Scientist: The target is a Roadblock/LAMTOR2 domain-containing protein from Micromonospora.

Target sequence: MVAPDTLAGRPKITDPELQRASDEIVQGIQAEVENETSAVGAFYGDRAAQELIMVAGVSGMIADPKAELDEAIQGLAKEIVVSNMAAVEPGPLGGEASCGDGQTEEVPLGICVWADRGSVGMFVMYFSSRADAEAEFVTIRGQIEKRD

Starting minibinder: SEEAYNEDYDEMMAILEELERELEEAGDDEDAREFRAFIRRLRRRVERARENRVSARTIIRIFFFFFAVFYIRSDNGDLARALLRRFFRFLRRR

Folding the sequences together gives this model.
């Protein structure tokens, strides 16, 4: 997994404080994999446009992707409000995926989470909805989950 | 362990108390009031977490999810960044 400089046309936010915030969020996922091979966490967006996406992902060995997806959703729900999570087409990378709505401190969120045998990942679109997240899911996942 | 959990709670409360004191000294502009209100809600969550045995690290992640909103919306980003540096300093010891 990689954290590109641009994600779906959005620049990476390089402020050290947000890098630390994404690192803390990634730690919640790192316990979900065995033999971790990579971990990514970053924020993308434009402060002036109030556009913000948080991405987090860990690669490693995952015995049961569907169980891992369910655990990742349950873990996220302890940290933010999560609702209307439902399965979506995982795209060409395969595995299991779900998207839904969320909320943190009165801000609406669009959420997608995915898992396969080699990785688990998520992104959270701030000021957005499930529909917004679903629309970009395959593109965003494809830019994070490089299989080299 | 029970000892590690209590240490995480105590450190979190100490950080939040220090931040509240500094925000009281920072004055009464809109961003400072908003950040103080967030810190008070987070303190209440830490207290409930101790009572309900919710992990202190979960509360730290809740803070970071909200901080991104505050960072994007705040006109006083320097204040928010300065306060977070103190919070991160405590986290490094873990």
């Amino acid at each position: 997994m990689v954290a590109p400089d641009t994600l779906a046309g959005r620049p990476k936010i390089t402020d050290p404080e947000l890098q630390r915030a994404s690192d803390e969020i990634v730690q919640g996922i790192q316990a979900e994999v065995e033999n971790e091979t990579s971990a990514v966490g970053a924020f993308y967006g434009d402060r002036a446009a109030q556009e913000l996406i948080m991405v987090a992902g860990v690669s490693g060995m995952i015995a049961d992707p569907k169980a891992e997806l369910d655990e990742a959703i349950q873990g996220l729900a302890k940290e933010i409000v999560v609702s209307n999570m439902a399965a979506v087409e995982p795209g060409p990378l395969g595995g299991e995926a779900s998207c839904g709505d969320g909320q943190t401190e009165e801000v609406p969120l669009g959420i997608c989470v995915w898992a396969d045998r080699g990785s688990v990942g998520m992104f959270v679109m701030y000021f957005s909805s499930r529909a917004d997240a679903e629309a970009e899911f395959v593109t965003i996942r494809g830019q994070i989950e490089k299989r080299d | 362990s029970e000892e590690a959990y209590n240490e995480d709670y105590d450190e979190m409360m100490a950080i939040l108390e220090e931040l509240e004191r500094e925000l009281e000294e920072a004055g009464d502009d809109e961003d400072a009031r908003e950040f103080r209100a967030f810190i008070r809600r987070l303190r209440r969550r830490v207290e409930r977490a101790r009572e309900n045995r919710v992990s202190a690290r979960t509360i730290i992640r809740i803070f970071f999810f909200f901080f991104a909103v505050f960072y994007i919306r705040s006109d006083n980003g320097d204040l928010a960044r300065a306060l977070l540096r103190r919070f991160f300093r405590f986290l490094r010891r873990r």

All structures and outcomes here are computed predictions, with no experiment to confirm them.

What does F65P+A68M, in the binder's third helix, do?

Colleague: That mutant scores below the starting design, which remains the parent. The binder's F65 normally rests against target I25, M54, L76, E79 and I80, with its backbone hydrogen bonded to Y126, while A68 touches target F43. With both swaps, the model cannot place the binder reliably. Proline removes the ring and disrupts helical hydrogen bonding, and methionine needs more room than alanine, so either could be responsible.

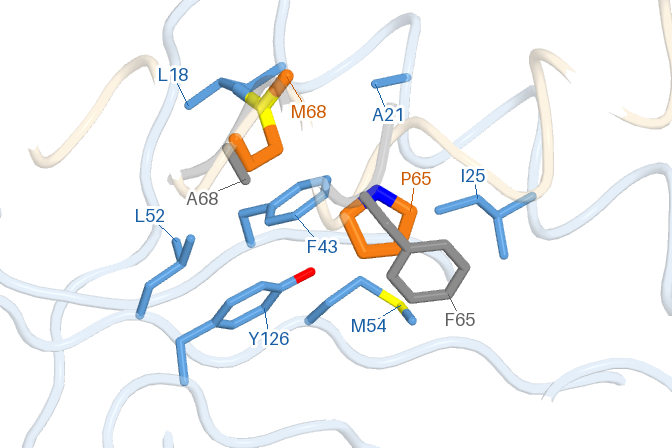
F65P+A68M near target I25, F43, M54 and Y126, with old side chains gray, new ones orange and target residues blue. Here and below, any dashes link polar atoms that lie close in one sampled model; the description keeps to bonds found in a majority of the models.

Scientist: How about Y71H+R73T, further along that helix?

Colleague: Predicted affinity holds about level, so the parent stays. Histidine keeps the tyrosine's hydrogen bond to target D15, its contact with L18 and its backbone bond to R47. At binder position 73, threonine touches target Q50, whereas arginine lay against F127. A smaller polar ring seems able to do much of Y71's job.

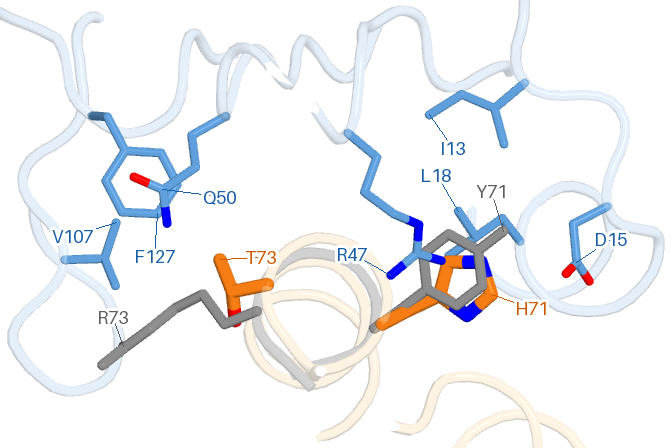
Y71H+R73T beside target D15, L18, R47, Q50 and F127.

Scientist: What happens with A68M+V69F?

Colleague: The binder is less likely to bind, by the model, and the pair is dropped. Its A68 sat against target F43, and V69 against V107 and Y126, but the mutant has no dependable docked arrangement. Both swaps add bulk facing the target's strands, so crowding is plausible, though their effects can't be separated.

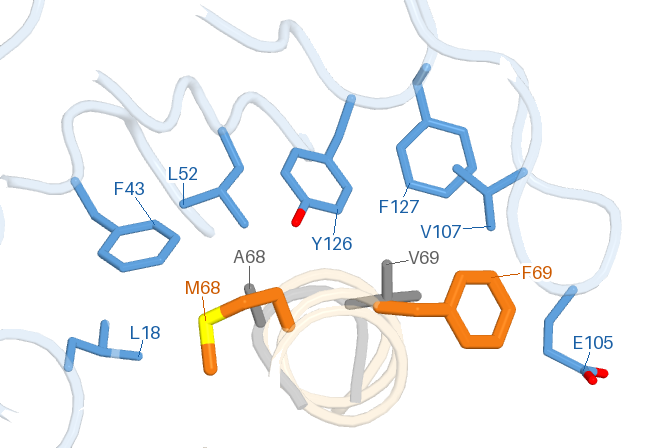
A68M+V69F among target F43, V107 and Y126.

Scientist: And R92N, in the fourth helix?

Colleague: It scores about the same as the parent and isn't kept. The binder's R92 puts a positive charge near target R20. Asparagine replaces that with a hydrogen bond, and binder R57 gains a salt bridge to target E24. That sounds favorable, but charges near a helix end may be too well screened by water to matter much.

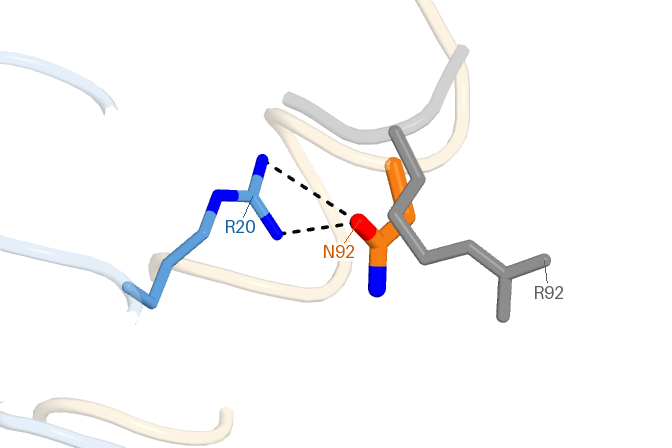
R92N next to target R20.

Scientist: What about R41H+F65Q?

Colleague: Predicted affinity falls, leaving the parent in place. In the binder's second helix, R41 formed a salt bridge with target E105, while F65 covered the hydrophobic patch around target I25, M54 and L76. The mutant's placement is too uncertain to read contacts from. Histidine is shorter than arginine and mostly neutral, and polar glutamine is a poor match for that patch, so both could contribute.

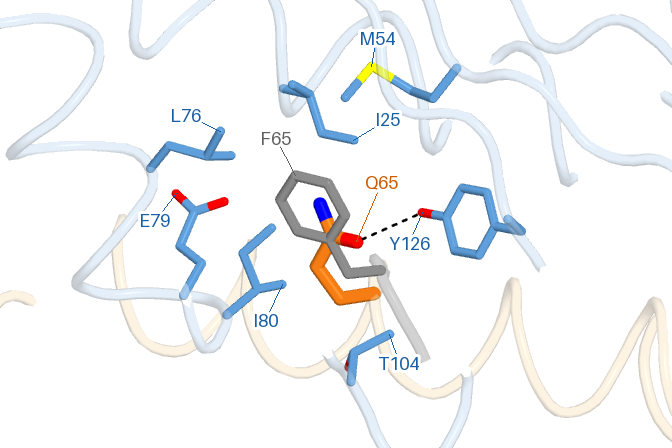
F65Q facing target I25, M54, L76, I80 and Y126.

Scientist: Where does V69A+L84F land?

Colleague: Above the parent in the predictions, so it becomes the new parent. Binder A69 keeps valine's contacts with target V107 and Y126 and adds T104 and E105. Nearby, binder I72 reaches target E51 and F127, and R73 hydrogen bonds to the backbone of E105. The smaller side chain may let the helix settle closer. However, F84 lies against target E17, as leucine did, and its larger surface could also be helping.

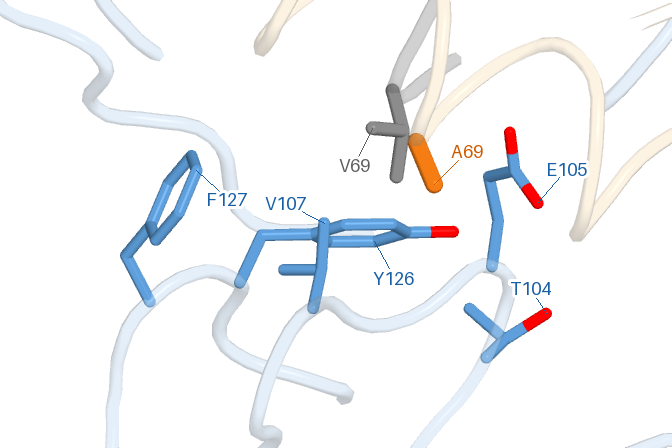
V69A beside target T104, E105, V107 and Y126.

Scientist: Does R45K, in the second helix, change anything?

Colleague: The computed outcome is essentially unchanged, and arginine stays. The binder's R45 hydrogen bonds to the backbone of target K78, while lysine finds no consistent partner. That bond apparently contributes little.

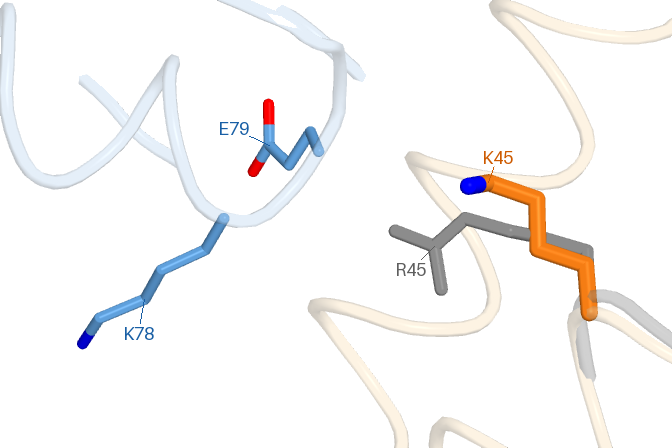
R45K near target K78 and E79.

Scientist: What comes of F88N+L91A, in the fourth helix?

Colleague: The pair is computed to be favorable and is carried forward. Binder F88 leaned on target R20; asparagine keeps that contact and adds a hydrogen bond. Position 91 only grazes R20 with either side chain. An amide may suit this charged surface better than a phenyl ring, but the swaps came together, and contacts shift elsewhere too: binder R41 gains target E106, while Y71 loses its backbone bond to R47.

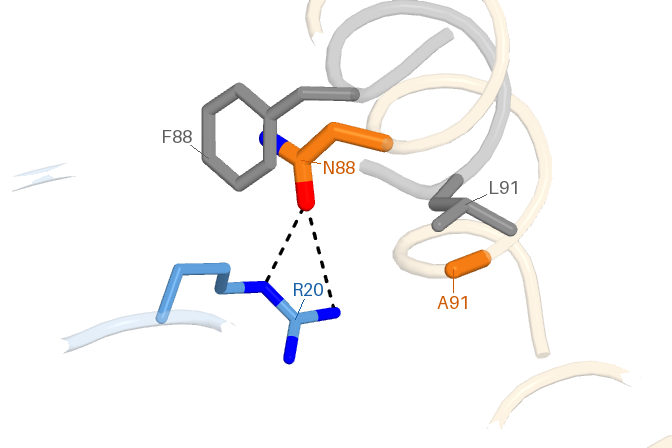
F88N+L91A alongside target R20.

Scientist: And F64W+Y71G, back in the third helix?

Colleague: Predicted affinity falls sharply, so neither is kept. Binder W64 touches the same target residues as phenylalanine: R20, A21 and E24. Glycine at 71 gives up tyrosine's hydrogen bonds to target D15 and E17 and its packing against them and L18, leaving just a backbone bond to R47. Glycine also destabilizes helices. I suspect the missing ring, since histidine was tolerated there, though tryptophan could share the blame.

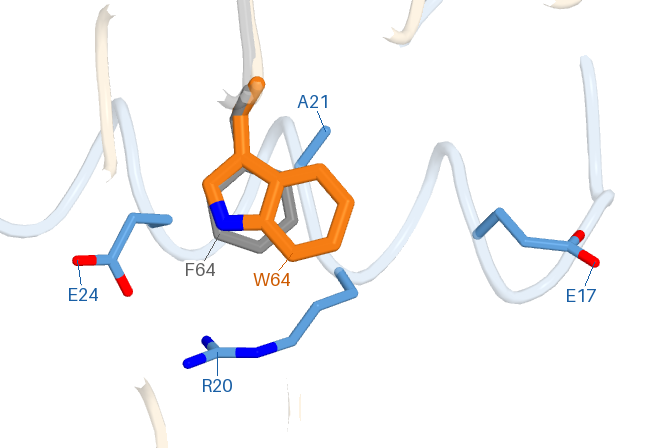
F64W against target E17, R20, A21 and E24.

Scientist: How does T58M+A68L fare?

Colleague: It is expected to hurt, and the parent stands. Binder position 58 touches target K78 either way. At 68, leucine adds target L18 and L52 to alanine's contacts with F43 and Y126, but binder F65 loses its backbone hydrogen bond to Y126. The extra hydrophobic contact may come at the cost of how the helix sits, although T58M could matter too.

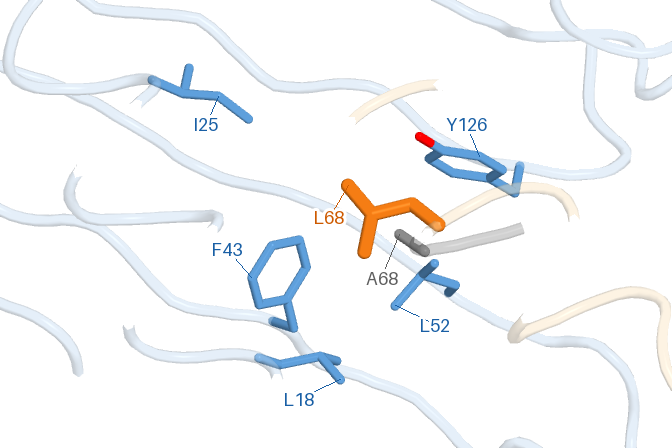
A68L among target L18, F43, L52 and Y126.

Scientist: What does A68E do alone?

Colleague: This mutant also scores below the parent and is set aside. The binder's glutamate still touches target F43 and Y126, reaches A21 and hydrogen bonds to Y126. Again, F65's backbone bond to that tyrosine disappears. Placing a carboxylate among largely hydrophobic residues probably costs more than its new bond repays.

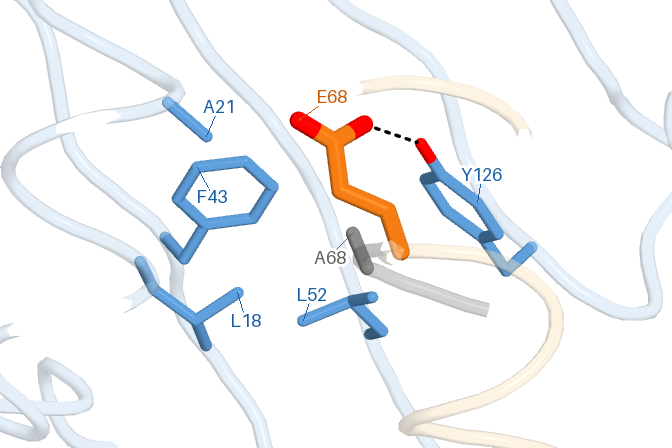
A68E near target A21, F43 and Y126.

Scientist: And A68S?

Colleague: It too is computed to be unfavorable, so alanine stays. Serine keeps the contacts with target F43 and Y126 and hydrogen bonds to Y126, while binder F65 loses its own bond there. Serine is barely larger than alanine, so size alone is an unlikely explanation. Taken together, the swaps at 68 suggest a need for something both small and nonpolar that preserves the neighboring backbone bond.

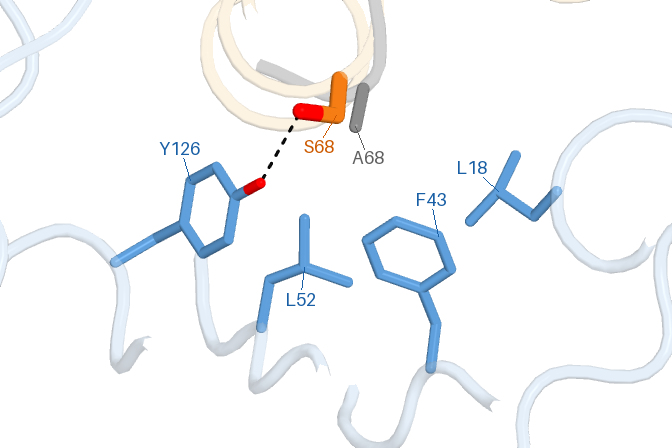
A68S beside target F43 and Y126.

Scientist: What is the result for F64H+F66Y?

Colleague: The mutant is less likely to bind, by the model, and isn't adopted. Binder H64 keeps target A21 and E24 but loses R20. Y66 retains phenylalanine's contact with target E105 and adds T104. A smaller, more polar ring at 64 may cover the target helix less well, but the new hydroxyl at 66 can't be ruled out.

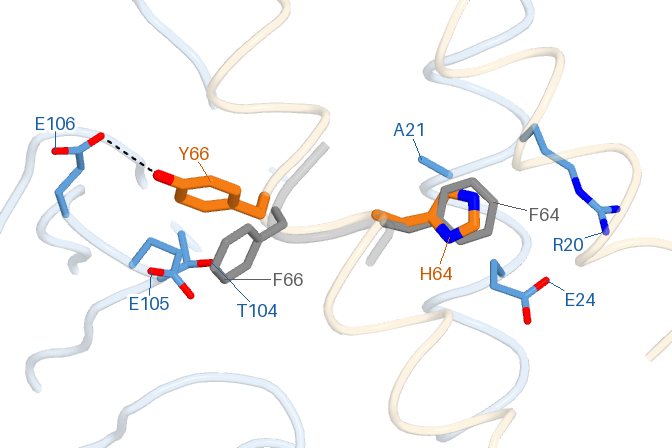
F64H+F66Y with target R20, A21, E24, T104 and E105.

Scientist: What about F66M by itself?

Colleague: Predicted affinity rises, making this the parent. Methionine lies against target E105 just as phenylalanine did, and binder Y71 regains its backbone hydrogen bond to target R47. A flexible chain might fit the E105 loop more easily than a rigid ring. Still, the R47 bond also returned in mutants that scored lower, so the contacts don't really explain the gain.

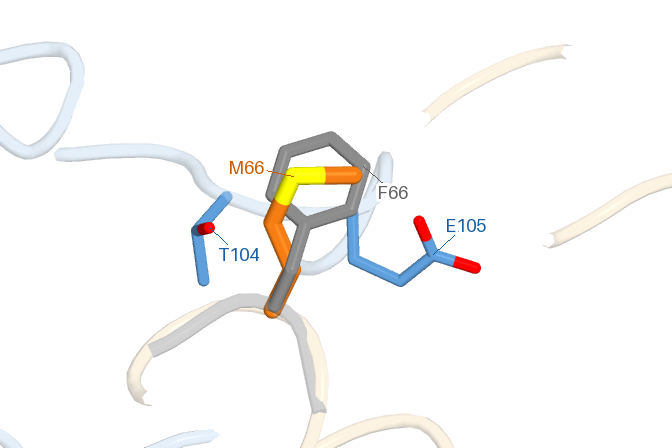
F66M next to target T104 and E105.

Scientist: How does F38L+R81Y compare?

Colleague: It is expected to help, and both swaps join the parent. In the binder's second helix, L38 only brushes target E105, which phenylalanine packed against. In the fourth, R81 touched target E17, whereas tyrosine lies across D15, E17 and L18 and hydrogen bonds to D15. Binder Y71 also gains target I13, and R61 forms a salt bridge with E24. Tyrosine's ring and hydroxyl suit this mixed acidic and hydrophobic patch, making it the likelier contributor, though it isn't tested alone.

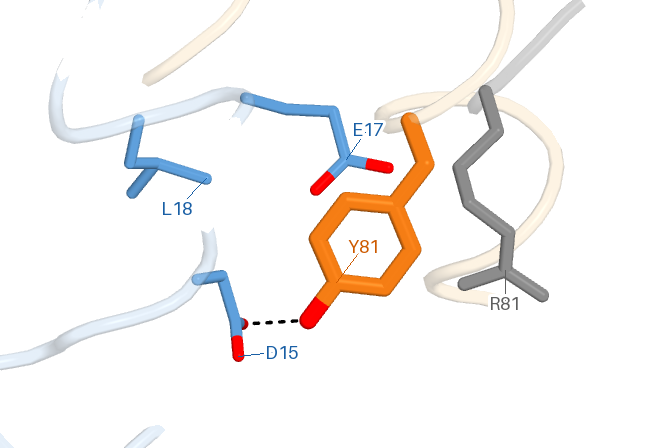
R81Y beside target D15, E17 and L18.

Scientist: What does D75P+R92E bring?

Colleague: No appreciable predicted change, so the parent is retained. Binder position 75, in a loop, bonds to target R47 through its backbone, and proline preserves that. E92 turns the like-charge pairing with target R20 into a salt bridge. As with asparagine, a better match on paper brings no evident benefit at 92.

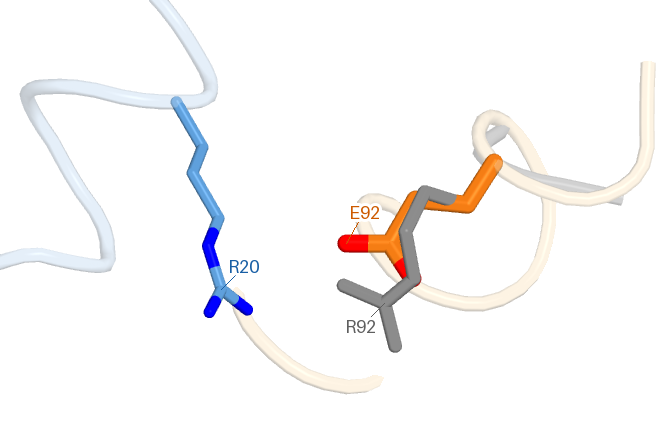
R92E facing target R20.

Scientist: And F64L+F84L?

Colleague: That pair scores below the parent and is discarded. Binder L64 keeps target A21 and E24 but no longer reaches I25. F84 had been packing against target E17, L18 and A21, which leucine hardly touches. Binder R57 also loses its hydrogen bond to target Q27, and A68 its contact with Y126. Leucine seems too small to replace the rings along this target helix, though either swap could dominate.

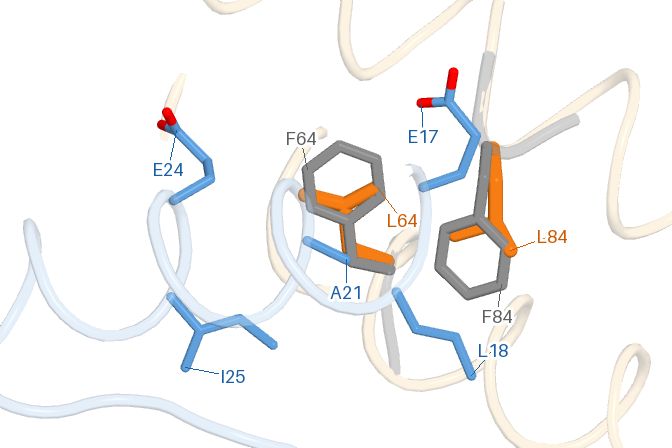
F64L+F84L along target E17, L18, A21, E24 and I25.

Scientist: Which design comes out best overall?

Colleague: The one carrying F38L+F66M+V69A+R81Y+F84 from L84F, plus F88N+L91A. It scores far above the start, and its modelled interface is confident.

Final sequence: SEEAYNEDYDEMMAILEELERELEEAGDDEDAREFRALIRRLRRRVERARENRVSARTIIRIFFFMFAAFYIRSDNGDLAYALFRRFNRFARRR

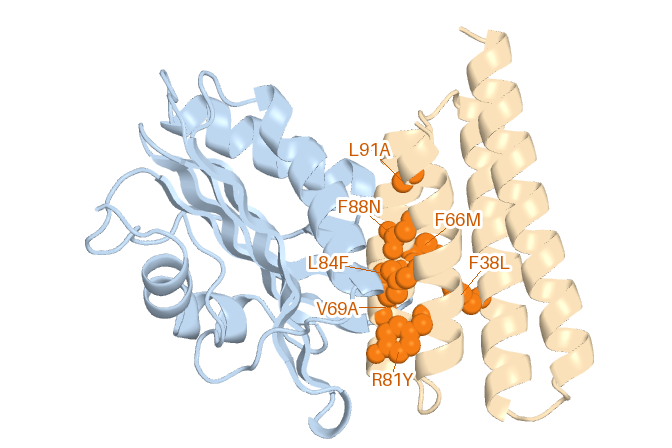
The final complex, with the target pale blue, the binder pale orange and side chains that differ from the start as orange spheres.

Scientist: So what does this target want from a binder?

Colleague: The predictions favor an interface built on the binder's third helix and supported by its fourth. F65 covers the target's hydrophobic patch at I25, M54, L76 and I80, while F64 and F84 lie along the target helix around A21. Small, nonpolar alanines at 68 and 69 face the strands near F43, V107 and Y126, with I72 against L52 and F127. Flexible methionine is preferred to phenylalanine at 66, beside E105.

Near target D15 and L18, the model favors polar rings: tyrosine at binder position 81, and tyrosine or histidine at 71. Asparagine at 88 suits target E17 and R20. Binder arginines 41, 57, 61 and 85 pair with target glutamates E105, E24, E79 and E17. Much of this rests on paired swaps or modelled contacts, so individual contributions remain uncertain.

The clearest thing to avoid is a larger or more polar residue at 68. Mutants that remove phenylalanine at 64, 65 or 84, put it at 69, or place glycine at 71 also score lower, always alongside another swap. Tuning the charge at 92 is predicted to gain little.